# Mutations at the interface between a minibinder and a B30.2/SPRY protein

Target sequence: MGTSASVIEDFSERPAWTKVVQFNANFYNDKILDTTRGFRQINNNSVELTLSTKGTVECVRWSRGFNTGKHVIEFIFPVRLRGRHARVGLGPDSVIQGASNDRKWQGTKGTYTIDLTTGKAYQDQTVVGRLPGTSVMPDWFFMFVDMDNGTVQFGSDHLYFGTAFTNVNVTNESLYPIATASVTGAIIGIIYRGQGKEVNGPLRKKRSIIPEKLHDVVVKS

Starting binder sequence: MSEEYRVKFRFKSPKQKRGAKHIEKIMKDAKDYKKIKNKDGSVTLKAILEDEDDVFLVLFIIDAYSD

A model of the two together, with the target as the first chain:
């Protein structure tokens, strides 16, 4: 029996559209993660928090916003480096503003984020729900964004964590994948995995994560 | 069934060594963990990882801090 809350329906299973994801080769060629000044970009899809002032929020925003369609975003955000009060989700372009060498976090207005330690779902500054399947997010996970229906859901390769939001405003402005951190040493990767499609047949792609050049230094028992 | 991955990585450049500092935090509690400061100033990290996801995480960081 479902419970009525800010999450109107209990989506107990991973959405069917996430089973067929059209690969977008351009995500490996995307060169821009926009960040507040505390982050350093370390490659095309990852940043490190190198400077953090007590009481401030540092943010990274992926280069593309969504206003339609179904999208899969992968976050790599190592728990052992993550620190407290880290969040991921969606936000408007305006969450980061300022000169190119001094971009600053503008606050939570228009954002839809989850706290990676508690699983609490925030619209702006207000708790509006909680991920039903987990509270502590693992080192890496997927965010499933449906801008056609205004939902945001989370999962990993083998586990579905549930629905964070069902009332995302899809008519006002494009929403961008974002992540926040406050502890130096945090590393955040944001990888676009592709667009979801209506499922007419099952296709799954396993992620290949071990490059051939590193094979000689990793010995599987 | 638990699998074990014996790993050994060497970090030479300043950027690579910065990555190694992050990897140390991930690997320090791993089985057979060792950090070796080589004569040429490079750093070698060794360990046995028991989860393929930890191997992927370390490799992601190595790639990120590659020259």
């Amino acid at each position: 029996m479902g419970t009525s809350a800010s999450v109107i329906e209990d989506f107990s299973e991973r959405p069917a559209w996430t089973k067929v994801v059209q690969f977008n080769a351009n995500f490996y060629n995307d060169k821009i993660l926009d960040t507040t000044r505390g982050f350093r970009q370390i490659n095309n899809n990852s940043v490190e928090l190198t400077l953090s002032t007590k009481g401030t929020v540092e943010c990274v925003r992926w280069s593309r916003g969504f206003n339609t369609g179904k999208h899969v975003i992968e976050f790599i955000f190592p728990v052992r480096l993550r620190g407290r009060h880290a969040r991921v989700g969606l936000g408007p372009d305006s969450v980061i503003q300022g000169a190119s060498n001094d971009r600053k976090w503008q606050g939570t207005k228009g954002t839809y984020t989850i706290d990676l330690t508690t699983g609490k779902a925030y619209q702006d500054q207000t708790v509006v729900g909680r991920l039903p399947g987990t509270s502590v997010m693992p080192d890496w996970f997927f965010m499933f964004v449906d801008m056609d229906n205004g939902t945001v859901q989370f999962g990993s390769d083998h586990l579905y964590f549930g629905t964070a939001f069902t009332n995302v405003n899809v008519t006002n402005e494009s929403l961008y994948p974002i992540a926040t951190a406050s502890v130096t040493g945090a590393i955040i990767g944001i990888i676009y995995r592709g667009q979801g499609k209506e499922v007419n047949g099952p296709l799954r792609k396993k992620r290949s994560i071990i490059p051939e050049k590193l094979h000689d230094v990793v010995v599987k028992s | 069934m638990s699998e074990e991955y014996r790993v050994k990585f060497r970090f030479k450049s300043p950027k690579q060594k910065r990555g190694a500092k992050h990897i140390e935090k991930i690997m320090k509690d791993a089985k057979d963990y060792k950090k070796i400061k080589n004569k040429d100033g490079s750093v070698t990290l060794k360990a046995i990882l028991e989860d393929e996801d930890d191997v992927f995480l370390v490799l992601f960081i190595i790639d990120a801090y590659s020259d």

The target was a B30.2/SPRY domain-containing protein from the zebra mussel, Dreissena polymorpha, and the sequence may represent a single domain of it. The site combined hydrophobic residues, including I42, I76, W140 and I187, with charged ones such as E48, R80 and D139, and extended onto the target's C-terminal segment. The 67-residue binder met it with two helices and its first strand.

All structures and outcomes described here were computed predictions, not experimental measurements. Each trial applied mutations to the best design so far and was judged against it.

## The helices near target R80 and W140

Trial 1, I26V/L57Y, ranked far worse. In helix 1, I26 had lain against target R80 and hydrogen-bonded to it through the backbone, while L57 in helix 2 had rested on target P78 and D139. The variant had no reliable pose. Valine may have weakened the first contact, or tyrosine crowded the second, but the effects could not be separated. The starting design was retained.

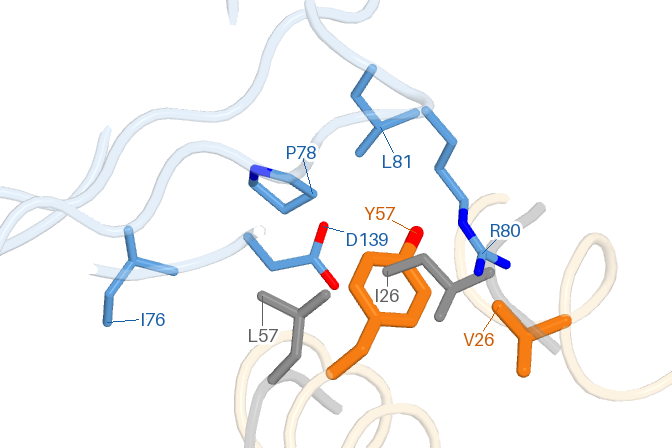
The I26V/L57Y positions near target P78, R80, L81 and D139, with old side chains in gray, new ones in orange and target residues in blue. These views use one predicted model apiece and draw its polar contacts as dashes; the discussion ignores those that don't recur across predictions.

In trial 2, the predicted effect of F56Y was positive. The phenylalanine in helix 2 had packed against target W140. Tyrosine kept that contact, added packing with target E74, I76 and I209, and formed hydrogen bonds to E74 and R193. The hydroxyl probably satisfied polar groups at the edge of a hydrophobic patch without sacrificing the ring. Binder F60 also reached target G189, although I26 and D54 lost contacts with target R80. F56Y was carried forward.

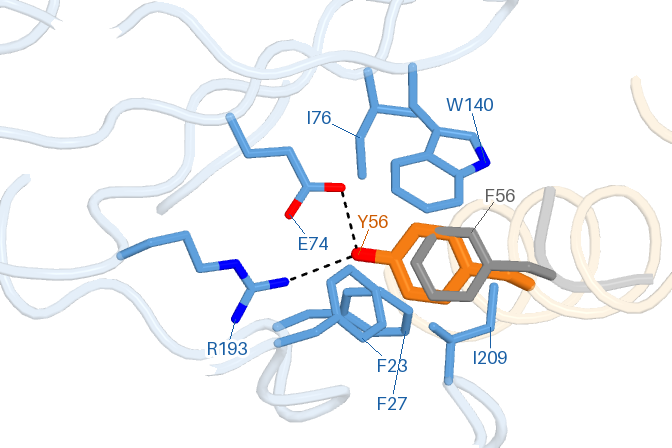
F56Y among target E74, I76, W140, R193 and I209.

## The first strand and the start of helix 2

Trial 3 introduced F9H/D29E, which was superior by the score. In the first strand, F9 had by then only grazed target V217, whereas histidine packed against it. The loop residue D29 had marginal contact with target R80, and glutamate made no lasting contact. Elsewhere, binder Y5 settled on target V218, I26 returned to target R80, and D53 gained a hydrogen bond to target W140. These small adjustments may have added up, but neither mutation could be credited alone. Both were kept.

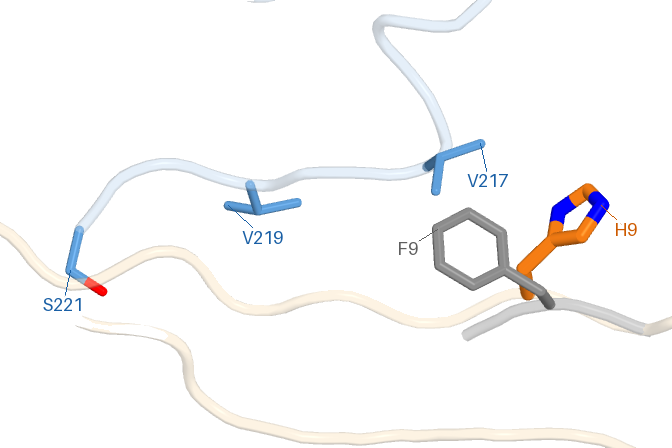
F9H beside target V217, V219 and S221.

Y5M/V7E, in trial 4, was far inferior by the score. Both strand residues had packed on target V218, and Y5 also on K220. No dependable pose remained. Removing an aromatic ring and placing a charge beside a valine plausibly disrupted this hydrophobic contact, and the pair was discarded.

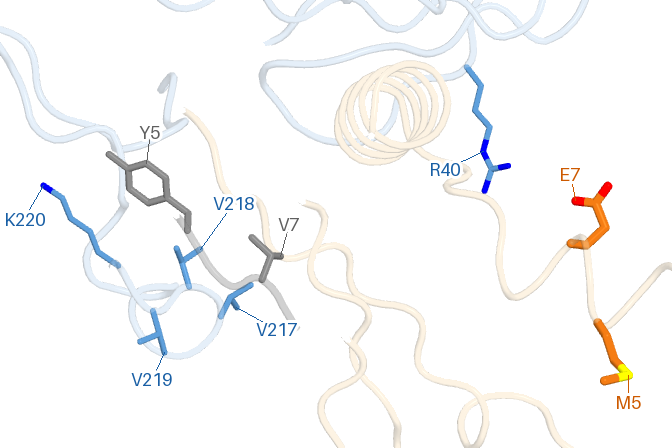
Y5M/V7E overlaid on the earlier design's pose, near target V217, V218, V219 and K220.

Trial 5, E4D/D54Q, ranked about the same and was not adopted. Aspartate preserved the backbone pairing of strand position 4 with target S221, an interaction that does not require a particular side-chain length. In helix 2, D54 was here modelled in a salt bridge with target R80, but also close to the like charge of D139. Glutamine had neither interaction, so the loss of attraction may have been offset by relief from repulsion.

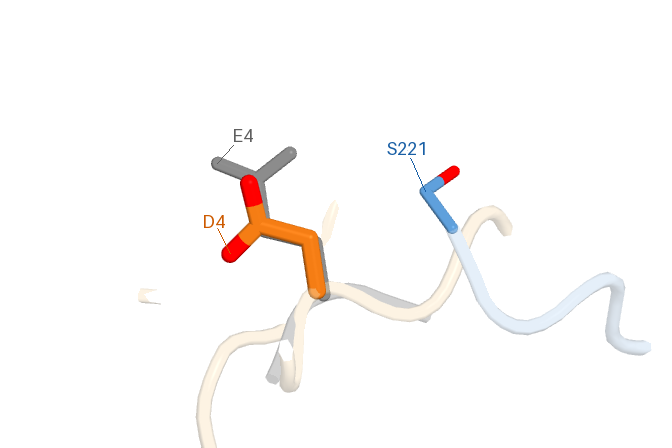
E4D next to target S221.

In trial 6, V55T had a strongly negative predicted effect and was rejected. This helix 2 valine had packed against target I209 and V218, and with threonine the complex could not be placed with confidence. The two side chains are nearly the same shape, but threonine replaces a methyl with a hydroxyl. Since this was the only mutation, it suggested that the position needed a nonpolar group, for the interface or for the binder's own fold.

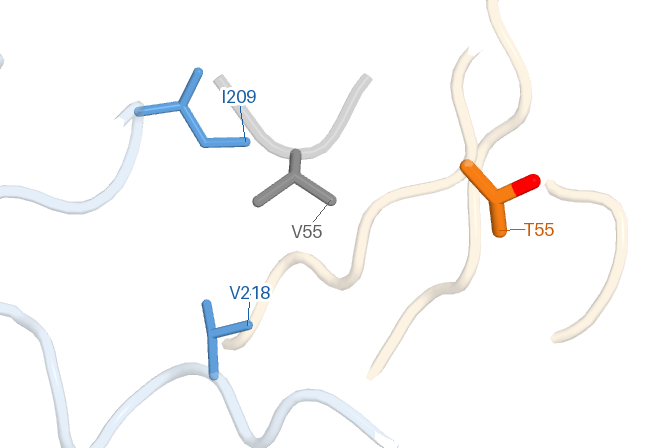
V55T superimposed on the earlier design's pose, with target I209 and V218.

Trial 7 combined V7I/Y56E and ranked much worse. V7 had packed on target V218, whereas isoleucine only brushed V217 and V218. Glutamate at position 56 found a salt bridge with target R207, but gave up the tyrosine's packing on target F27, E74, I76, W140 and I209 and its hydrogen bonds to E74 and R193. The salt bridge was probably poor compensation for the ring, although V7I may have contributed. Neither mutation was kept.

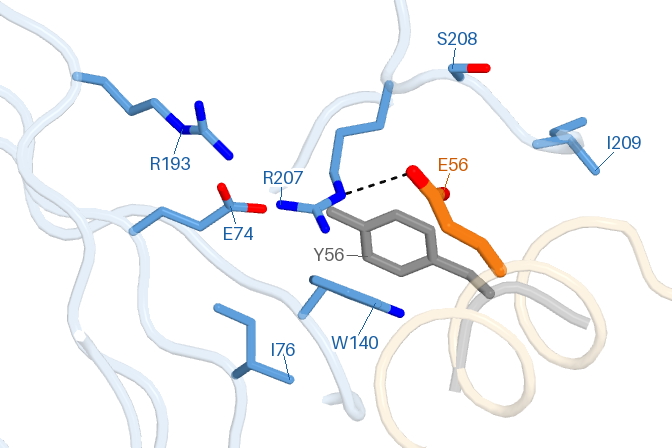
Y56E with target E74, I76, W140, R193, R207 and I209.

## Helix 1, the loops and the strand

The predicted effect of D32G in trial 8 was essentially neutral. Neither aspartate nor glycine at this loop position made a persistent contact with the target, consistent with a residue outside the interface. The best design so far was unchanged.

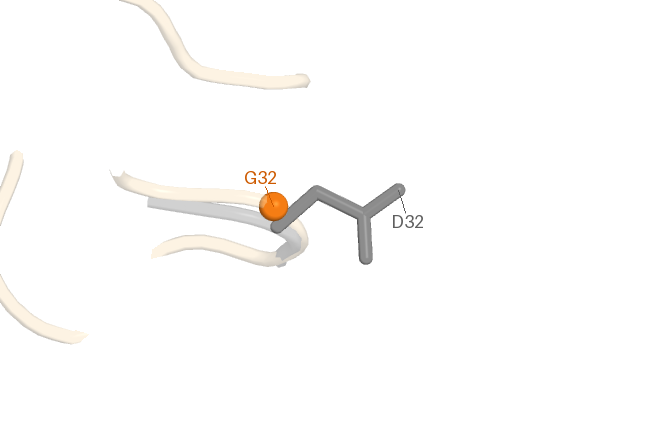
D32G, with no target residue near enough to be drawn.

Y5E/K25L followed in trial 9 and was greatly inferior by the score. Y5 had covered target V218 and K220, and K25 in helix 1 had leaned on target L81. The variant yielded no trustworthy pose and was dropped. Leucine would seem compatible with L81, so loss of the tyrosine was the more obvious suspect, as it had also been removed in trial 4. In both cases, however, a second mutation was present.

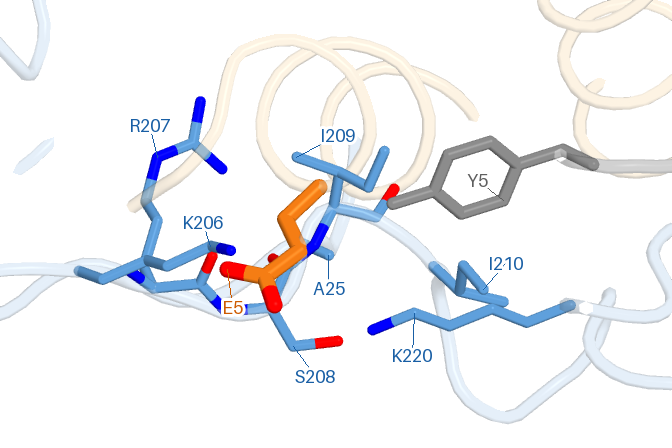
Y5E placed on the earlier design's pose, near target K206, R207, I209 and K220.

Trial 10, V7A/R18E, ranked worse and was set aside. Alanine made only slight contact with target V217 and V218, where valine had packed on V218. In helix 1, R18 had formed a salt bridge with target E48 while lying near the positive R40. Glutamate reversed the arrangement, pairing with R40 and approaching the negative E48. Each charge thus met both attraction and repulsion, and the decline could have come from that exchange or from the reduced strand packing.

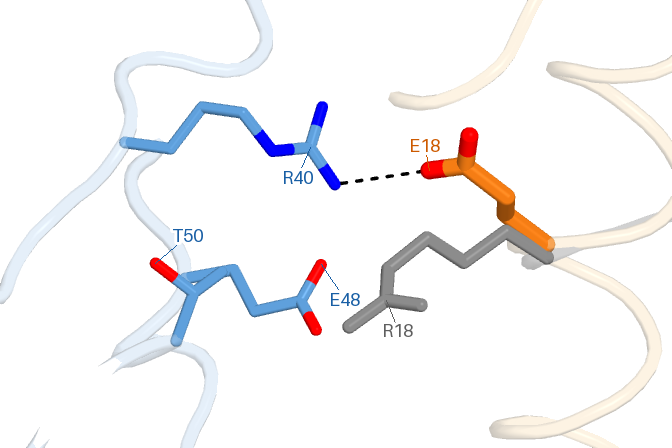
R18E near target R40, E48 and T50.

With P14E, in trial 11, the ranking hardly moved. This helix 1 position had no stable target contact as either proline or glutamate. Binder I26 lost its packing on target R80 with little apparent cost, and the mutation was not carried forward.

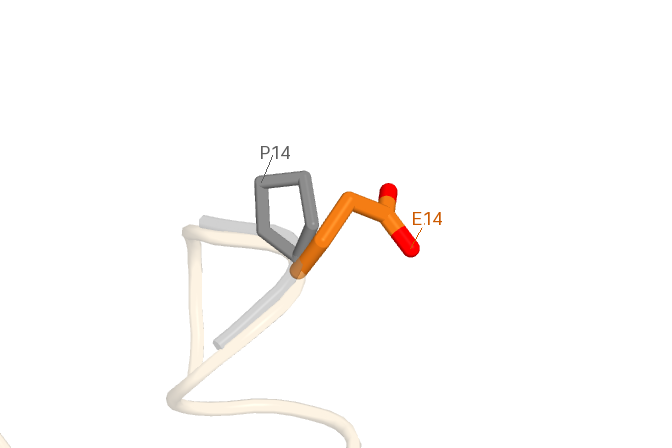
P14E, with no target residue within drawing range.

## The ends of helix 2 and the backbone pairing

For E52D/Y65H in trial 12, the predicted effect was strongly negative. At one end of helix 2, E52 had formed a salt bridge with target K206 and packed on I209. At the other, Y65 had rested on target I42 and I187 and hydrogen-bonded to E48. No reliable pose was found for the variant, which was rejected. Both replacements were shorter and may have failed to reach their partners.

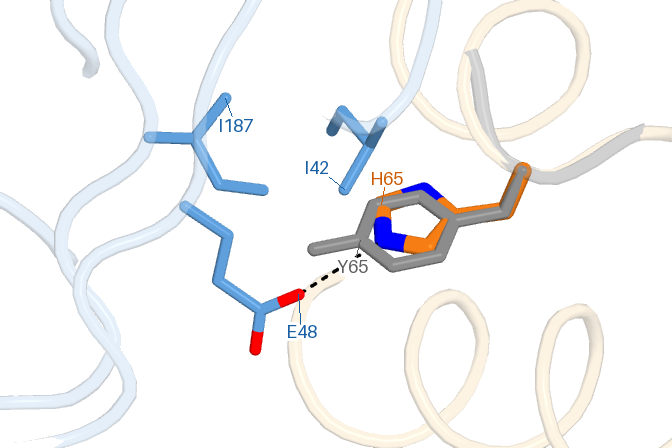
Y65H beside target I42, E48 and I187.

Trial 13, E3Q/A64S, also ranked far worse and was discarded. E3, just before the first strand, had packed against target K220 and formed a salt bridge with it. A64 in helix 2 had only skimmed target I42, N43 and S46. The variant's pose was uncertain. Glutamine removed a complementary charge and serine favors helices less than alanine does, but the contacts did not readily explain so large a decline.

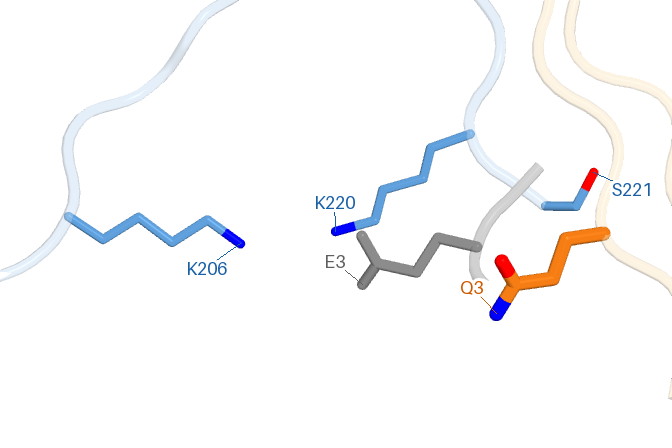
E3Q overlaid on the earlier design's pose, with target K206, K220 and S221.

In trial 14, R6L/H22L was markedly inferior by the score. In helix 1, leucine kept the packing of H22 on target I187 and added L81, but could not replace its hydrogen bond to E48. The strand also slipped by one residue: the backbone at position 6 paired with target V218 instead of V219, and binder E4 with target K220 instead of S221. Binder E3 lost its salt bridge to target K220. The missing bond to E48 was a plausible cause, though not an isolated one, and the pair was not kept.

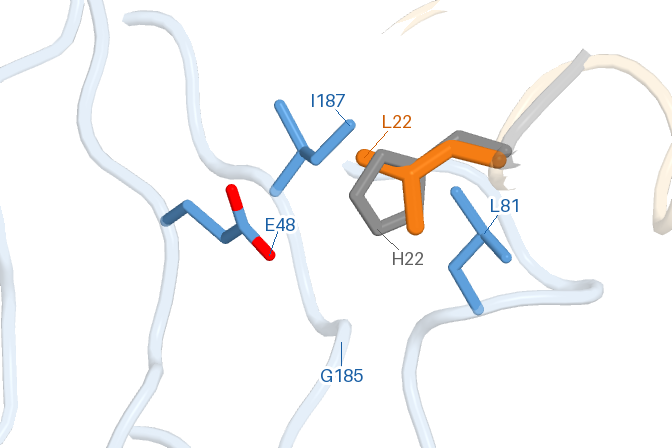
H22L among target E48, L81, G185 and I187.

Trial 15 made R6H/L57P, which ranked better and was adopted. The pose shifted, and the strand slipped as in trial 14, so that slip was not necessarily harmful. Where arginine had paired with the backbone of target V219, histidine paired with V218 and also packed on V218 and K220. Binder M1 and E3 gained packing on target S221 and V219, respectively. Proline retained the contact of L57 with target D139 but lost P78. Because proline usually strains a helix, the added strand packing was the easier explanation, but the mutations were not tested separately.

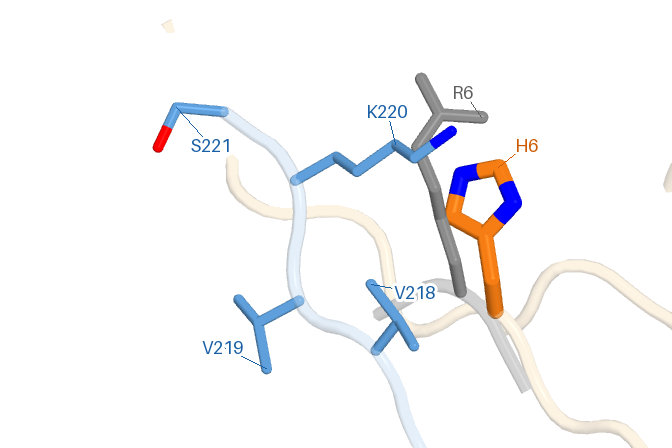
R6H alongside target V218, V219, K220 and S221.

## The resulting complex

The best design overall carried R6H/F9H/D29E/F56Y/L57P. It ranked far better than the start, and its interface was predicted with confidence. In its shifted pose, binder H9 hydrogen-bonded to target D216, and binder E29 and D63 formed salt bridges with target R80 and K213, respectively.

Final binder sequence: MSEEYHVKHRFKSPKQKRGAKHIEKIMKEAKDYKKIKNKDGSVTLKAILEDEDDVYPVLFIIDAYSD

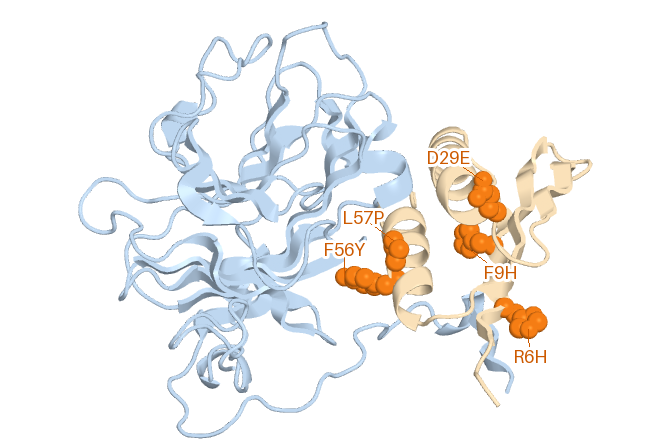
The whole final complex, with the target in pale blue, the binder in pale orange and side chains that differ from the start as orange spheres.

## What the target asks of a binder

The predictions favored a tyrosine at binder position 56, with its ring against target I76, W140 and I209 and its hydroxyl toward E74 and R193, and a nonpolar valine at 55. These were the preferences supported by single mutations. Binder F60 and I61 extended the hydrophobic face over target I76 and I187.

On less direct evidence, the predictions favored a binder strand paired with target residues 216 to 220, carrying Y5, V7 and histidines at 6 and 9. Around target E48, they favored the positive R18 and the hydrogen-bond donors H22 and Y65, both of which also packed on target I187. Binder positions 14 and 32 tolerated the changes tried.

The changes to avoid, by these predictions, were a polar residue at 55 and, with less certainty, acidic residues at 5, 7 or 56, loss of the partners of target E48, and added bulk at 57.